# Side-chain replacements in a minibinder for a SUF system Fe-S cluster assembly regulator

The target is a SUF system Fe-S cluster assembly regulator from unclassified bacteria.

Target sequence: MLRVTKLTDYGITMMTHLAGIQDGTQVTAPTISEEIGLPLPTVRKILKLLTRQGLLVSTRGVAGGYCLAREAEAISLLDMIAALEGPVAVTECATGEDCQCERELNCGLRENWSVVNSLLQRTLRGYNLAQMRGTLPASPLLDFSPQPRG

Starting binder sequence: GEEEYEREYRRYSRAMDAYLRRWRENRRREGPGVPPSRAQEEAERELDRLMDLEIERGRNPHLGPEAAERLLRRMRRQLRRLIRALRRARRAL

The two are predicted to dock like this:
Amino acid sequence: MLRVTKLTDYGITMMTHLAGIQDGTQVTAPTISEEIGLPLPTVRKILKLLTRQGLLVSTRGVAGGYCLAREAEAISLLDMIAALEGPVAVTECATGEDCQCERELNCGLRENWSVVNSLLQRTLRGYNLAQMRGTLPASPLLDFSPQPRG
Amino acid sequence: GEEEYEREYRRYSRAMDAYLRRWRENRRREGPGVPPSRAQEEAERELDRLMDLEIERGRNPHLGPEAAERLLRRMRRQLRRLIRALRRARRAL
Repeated sequence: MLRVTKLTDYGITMMTHLAGIQDGTQVTAPTISEEIGLPLPTVRKILKLLTRQGLLVSTRGVAGGYCLAREAEAISLLDMIAALEGPVAVTECATGEDCQCERELNCGLRENWSVVNSLLQRTLRGYNLAQMRGTLPASPLLDFSPQPRG
Repeated sequence: GEEEYEREYRRYSRAMDAYLRRWRENRRREGPGVPPSRAQEEAERELDRLMDLEIERGRNPHLGPEAAERLLRRMRRQLRRLIRALRRARRAL
């Protein structure tokens, strides 16, 4: 499924906003609500989710301020989408171990979908939160280097 | 299952956009000090429940067909509840 939910859109918008604030500065939920134009209860629920997913830290519980858990350059678009949507993949087989793919008709395409899924993930990993504050380059840096065989 | 869920999701998306448009207009007139109405509080509870289901779906990408269909039915019901709550909250503004 290649659909970004409204919750994901709002979450990334909040992350982008927080990335534009001076390092170490805490921002309260009411301030974010006013600046982004979303109702305070909605903002609070999204901030709790982002904190639970490890993208934000809260300094005094629900009533306190929020800041990024790490540098904006260290938070990829893939990190944000995965935290808000779950694992990113174009097919169910590409997301996990429980695939019931029969070796018969479907296995011939499995490697090709794995390649497409890897390109999708590398593309999303090639953009970071700091870049999201400006105009994204049309072509992110993609790493096509062979993976080590372990 | 998936087609019905996507249709309800588009309805939810439109309901949320309409609510936020009215909420922003009302905020400009009334200012930030107005407490949320009962209808707004209800909409927020229904949104919280939808968020929990979205997290559950994301953490369980390999559900069997029956379990996946049950989760989609739960999500569709929650979307319908949230749509109704958003419309009530919008009318209260």

All structures and changes in binding described here come from computation, not measurement.

Design 1. Q40→E puts a negative charge on the binder's second helix, where the glutamine has no steady contact with the target. Predicted binding after this replacement is far weaker. No reliable bound arrangement emerges, and the contacts do not explain why. The starting binder remains the parent, the best sequence so far and the one that receives the next replacement.

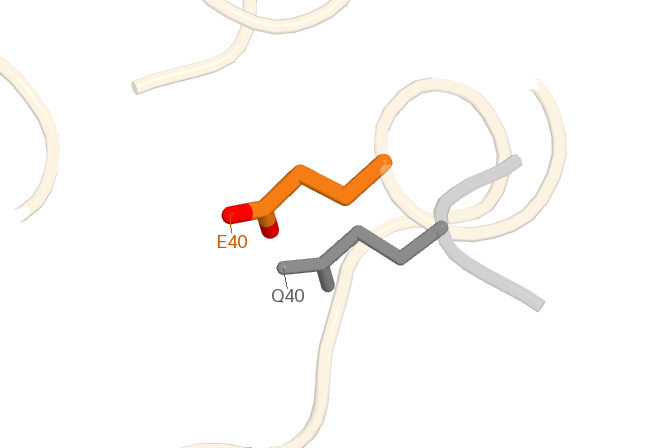
Q40→E, with the old side chain in gray and the new one in orange; target residues, blue in these close-ups, are too distant to appear here. Each close-up shows one of several predicted models, with close polar atoms joined by dashes; the discussion ignores those that don't recur across predictions.

Design 2. E54→M replaces a second-helix glutamate that only grazes target T5 and L7. What this produces in the model is much weaker binding, with no dependable placement on the target. The glutamate may matter more for its charge or polarity than for its faint contacts. The parent is unchanged.

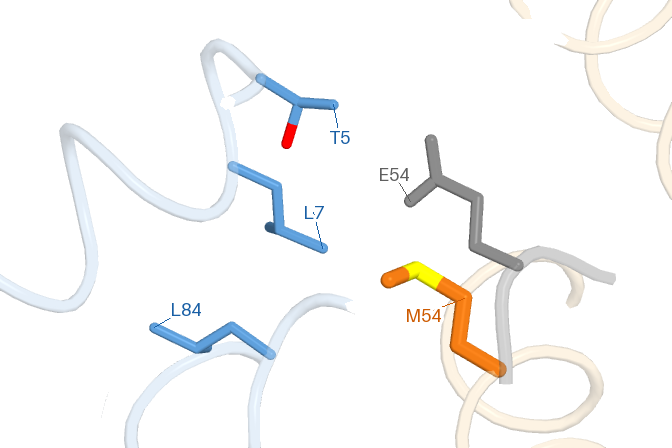
E54→M beside target T5, L7 and L84.

Design 3. E54→L tries a branched hydrophobic side chain at the same spot by target T5 and L7. It seems to diminish predicted affinity sharply, again leaving the complex uncertain, and is dropped. Methionine and leucine fare alike, which suggests that a nearby target leucine is not reason enough to make this position nonpolar.

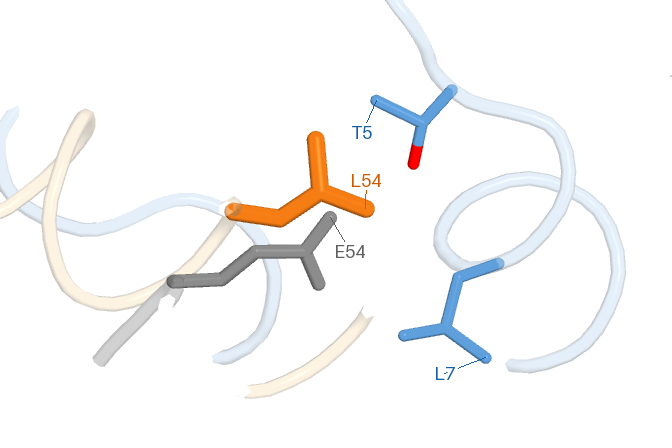
E54→L beside target T5 and L7.

Design 4. W23→F shrinks a first-helix aromatic residue that lies against the target's G37, L38 and P39 loop. Binding is predicted to be far weaker, and the parent keeps its tryptophan. The variant cannot be placed with confidence, perhaps because a single ring covers too little of the loop.

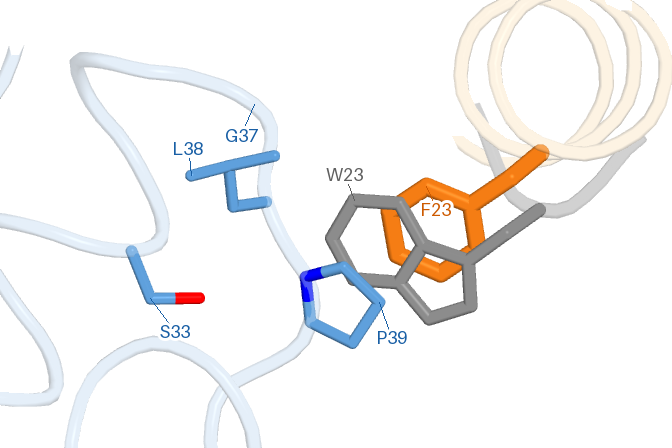
W23→F with target S33, G37, L38 and P39.

Design 5. Y9→E and L20→M both alter the first helix. Y9 rests on target R3 and T5 and hydrogen-bonds to the backbone of K6, while L20 contacts target Y10, L38 and P39. The pair produces much weaker computed binding, with no trustworthy complex, and is discarded. Losing the tyrosine ring or the leucine's compact shape could be responsible.

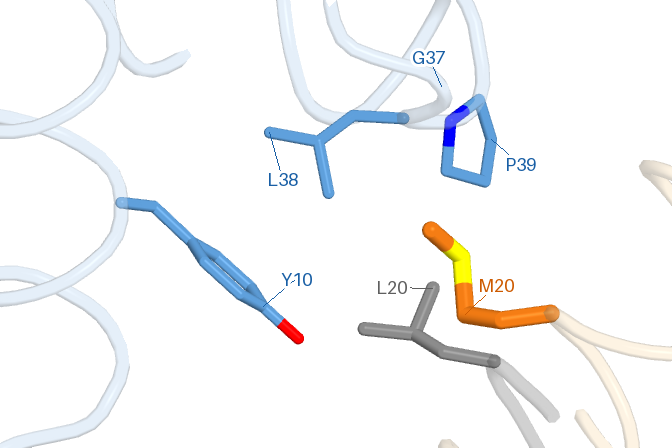
L20→M with target Y10, G37, L38 and P39.

Design 6. S13→E lengthens and charges a small first-helix residue that sits against target K6. It appears to reduce modelled affinity greatly, so the serine stays. Glutamate might be expected to pair with lysine, but no clear binding mode is found. There may be too little room for it.

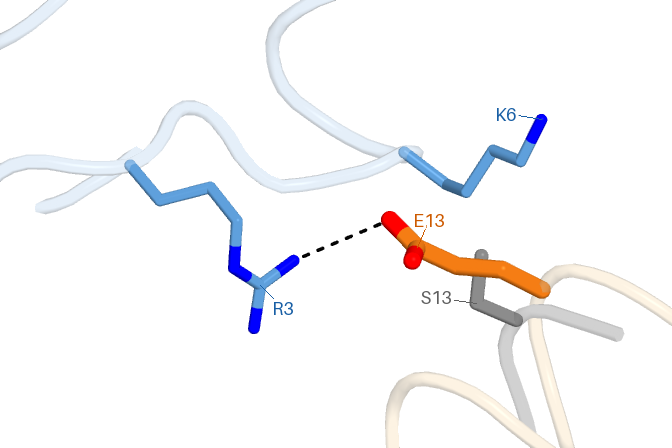
S13→E with target R3 and K6.

Design 7. G58→A adds a methyl group on the second helix, where glycine brushes target E85, G86 and P87. Predicted binding is far weaker, the binder's placement is uncertain, and the parent stands. Possibly the approach is too close for a side chain, or the backbone needs a shape that glycine adopts most easily.

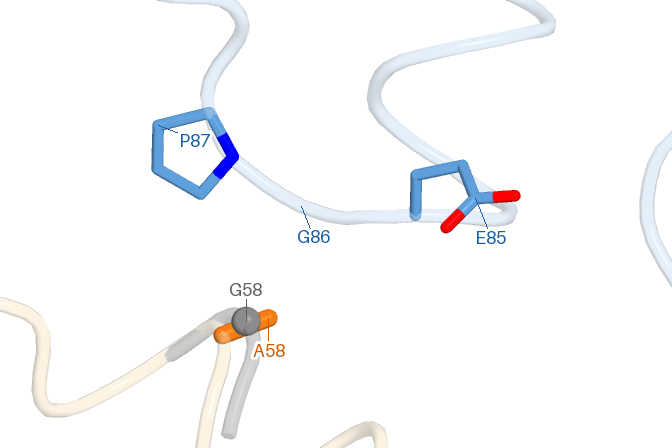
G58→A with target E85, G86 and P87.

Design 8. Y9→N removes the first-helix ring that meets target R3, T5 and K6, while R57→Y removes a second-helix positive charge close to the similarly charged target R3. The computed result is much weaker binding with no convincing complex, and neither is kept. Both designs lacking Y9 fare badly, hinting that its ring matters, though each carries a second replacement.

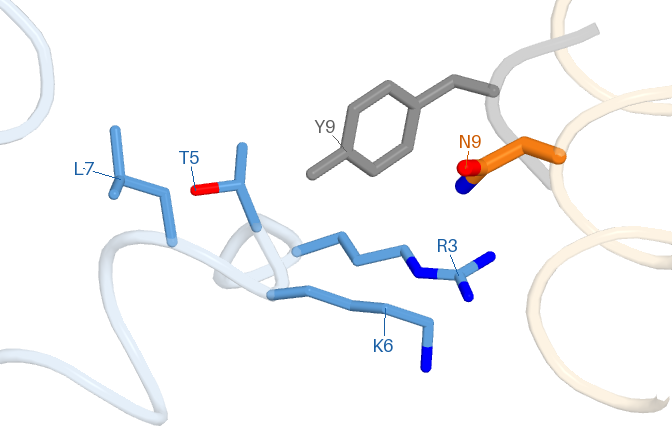
Y9→N with target R3, T5, K6 and L7.

Design 9. E54→L, at the position skimming target T5 and L7, is combined with I55→D, whose isoleucine presses against target L49 from the second helix. Together they seem to lower predicted affinity steeply, yield no reliable structure and are rejected. Aspartate is a poor chemical match for leucine, but E54→L is already damaging alone, so the cost of I55→D is unknown.

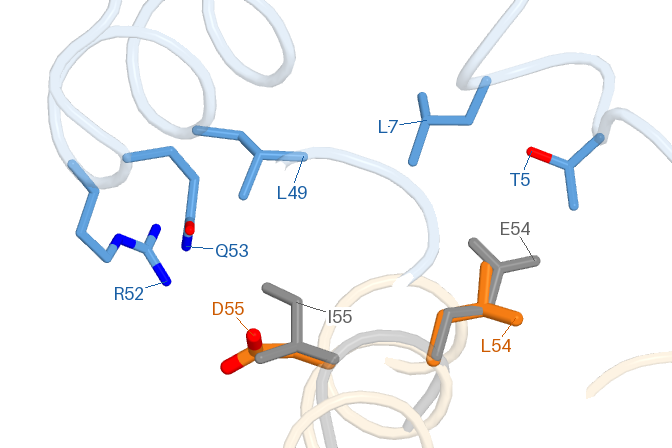
I55→D and E54→L, laid onto the parent's pose, with target T5, L7, L49, R52 and Q53.

Design 10. R24→H and R27→F replace two first-helix arginines. R24 hydrogen-bonds to the backbone of target G37, and R27 forms a salt bridge with target E34. Binding is expected to be far weaker, so both arginines stay. The complex is poorly defined, plausibly because histidine has less reach, phenylalanine cannot form a salt bridge, or both.

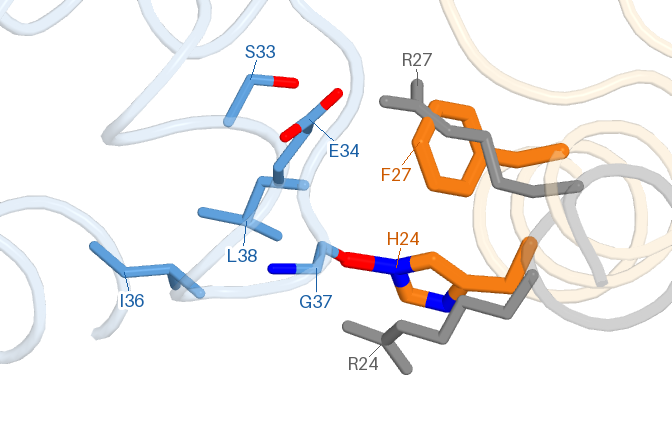
R24→H and R27→F with target S33, E34, I36, G37 and L38.

Design 11. M16→F puts a ring in place of a first-helix methionine that leans on target K6. What it produces is weaker predicted binding, and it is not retained. F16 contacts target Y10 instead of K6, while binder L20 loses its own contact with Y10. The ring seems to trade existing packing for new packing at a net cost.

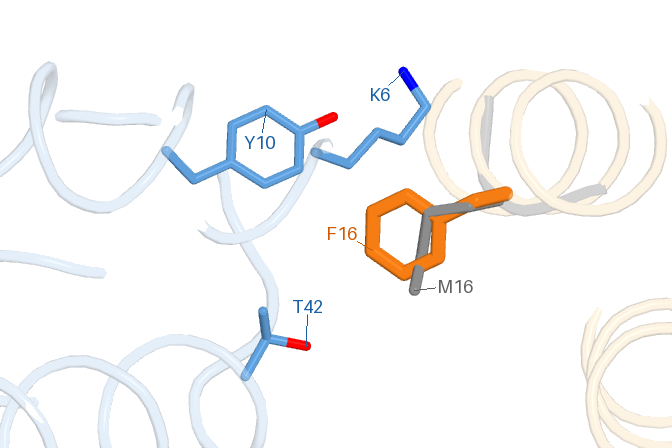
M16→F with target K6, Y10 and T42.

Design 12. E2→S removes a charge at the start of the first helix, where glutamate makes only glancing contact with target M1. It seems to enhance predicted affinity, and this design becomes the parent. S2 has no steady target contact, but binder Y9 now packs against target K6, and binder R24 against target G37. The benefit may be an indirect shift in how the helix sits.

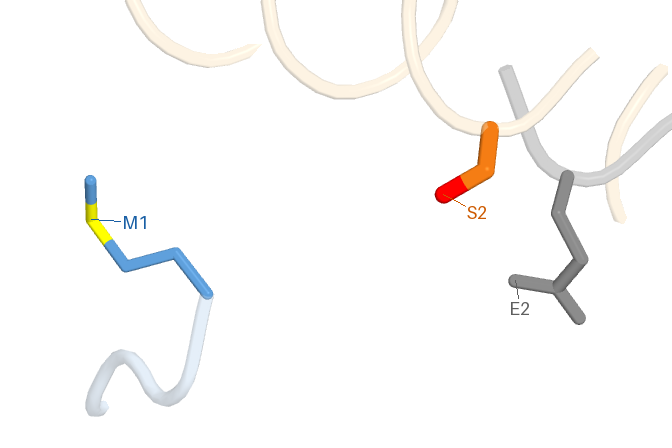
E2→S beside target M1.

Design 13. V34→A trims a residue in the loop between the binder's first two helices, with no lasting target contact. Modelled binding is stronger, and A34 joins S2 in the parent. The alanine makes no steady contact either, and binder Y9 loses its packing on target K6, so the contacts do not account for the gain.

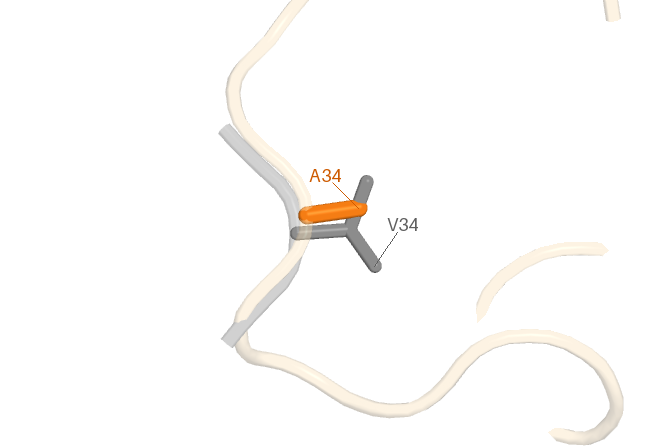
V34→A, with no target residue near enough to be drawn.

Design 14. R24→S shortens the first-helix side chain that hydrogen-bonds to the backbone of target G37, and E44→Y replaces a second-helix glutamate lying against target P41. The model gives much weaker binding and no credible arrangement, so the parent is unchanged. Serine may fall short of the backbone, or tyrosine may crowd the proline; the two effects cannot be separated.

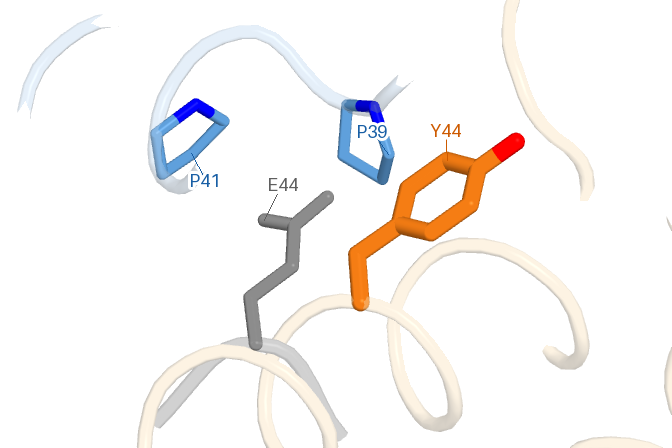
E44→Y with target P39 and P41.

Design 15. M51→F replaces a second-helix methionine touching target L7, K45 and I46. H62→F replaces a histidine in the following loop that only skirts target T95 and E97. The pair appears to enhance computed affinity, and both enter the parent. F51 keeps the methionine's partners and adds target Y10, while F62 settles against target T91, E92 and T95. Broader nonpolar packing is a likely reason, although neither replacement is tested alone.

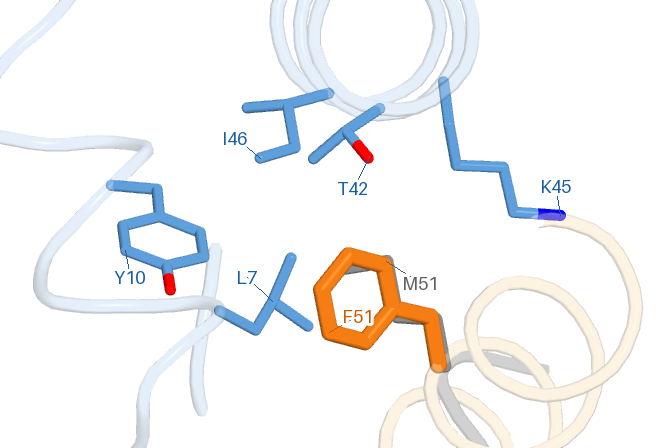
M51→F with target L7, Y10, T42, K45 and I46.

Design 16. D17→N and L20→P change the first helix, where D17 forms a salt bridge with target K6 and L20 rests on target L38 and P39. Predicted binding is far weaker, and both are discarded. N17 makes only a hydrogen bond to K6, and P20 touches target G37 instead. Some packing is gained elsewhere, but binder S13 and R24 lose their hydrogen bonds to the target, and binder E44 leaves target P41. Proline may distort the helix, and the lost charge may add to the cost.

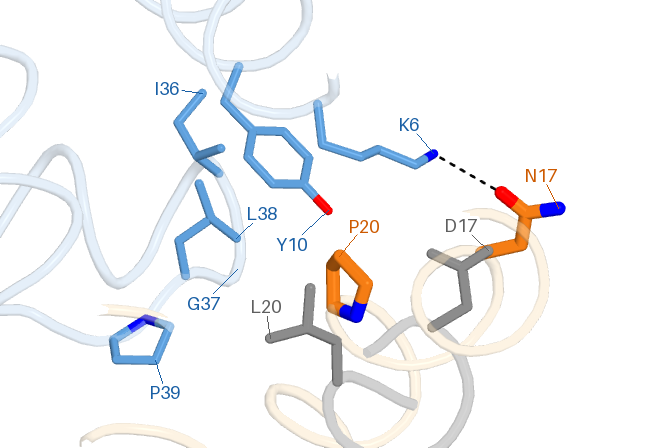
L20→P and D17→N with target K6, Y10, I36, G37, L38 and P39.

Design 17. D17→M removes the first-helix acid paired with target K6. E44→Q neutralizes the second-helix glutamate that contacts target P39 and P41 and hydrogen-bonds to T42. What they produce is much weaker predicted binding with no settled complex, so the parent stays. As in design 16, losing the salt bridge to K6 could contribute, but the glutamine may also be responsible.

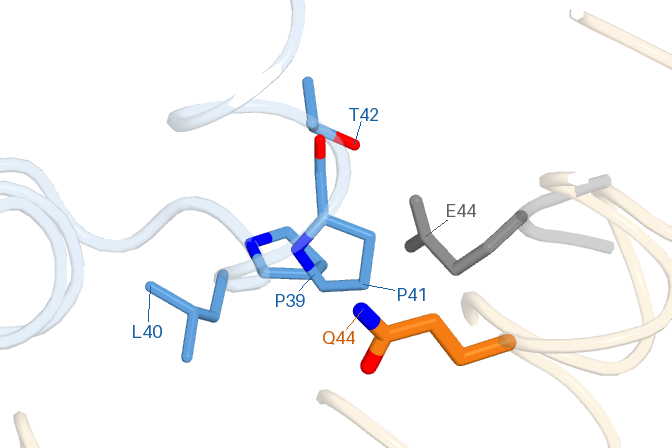
E44→Q, laid onto the parent's pose, with target P39, L40, P41 and T42.

Design 15 is the best overall, carrying E2→S, V34→A, M51→F and H62→F. It is predicted to bind far better than the starting binder, with a confidently modelled interface.

Final binder sequence: GSEEYEREYRRYSRAMDAYLRRWRENRRREGPGAPPSRAQEEAERELDRLFDLEIERGRNPFLGPEAAERLLRRMRRQLRRLIRALRRARRAL

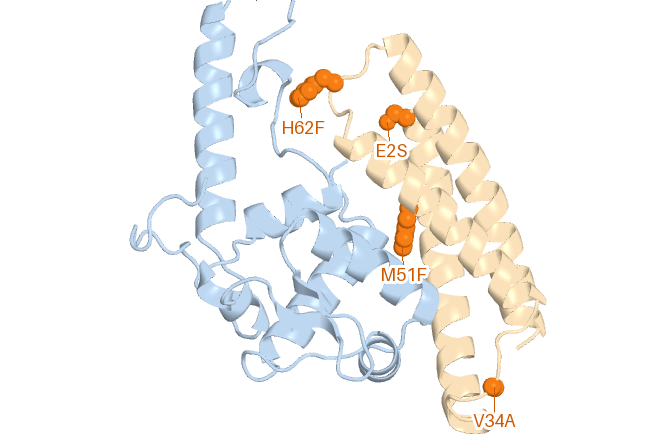
The whole final complex, with the target in pale blue, the binder in pale orange and the side chains that differ from the start as orange spheres.

For this target, the predictions favor a binder that combines opposite charges with well-fitted nonpolar packing. On the first helix, acidic E6 and D17 pair with target R3 and K6. Aromatic Y9 covers target R3 and T5, and small, polar S13 hydrogen-bonds to target K6. Hydrophobic L20 and the broad ring of W23 lie on the target's G37 to P39 loop, while the long side chain of R24 reaches its backbone.

On the second helix, E44 hydrogen-bonds to target T42, and acidic D48 and D52 pair with target K45. Aromatic F51 meets target L7, Y10, K45 and I46, and hydrophobic I55 meets target L49. Beyond the helix, F62 supplies a ring against target T91, E92 and T95. The evidence for binder positions 9, 17, 20, 24, 44, 51, 55 and 62 comes from paired replacements, and E6, D48 and D52 are never varied, so these preferences are tentative.

The predictions argue against glutamate at binder position 13 or 40, phenylalanine at 16 or 23, methionine or leucine at 54, and even alanine at 58. They favor the smaller serine at 2 and alanine at 34, so positions with little or no target contact also deserve attention.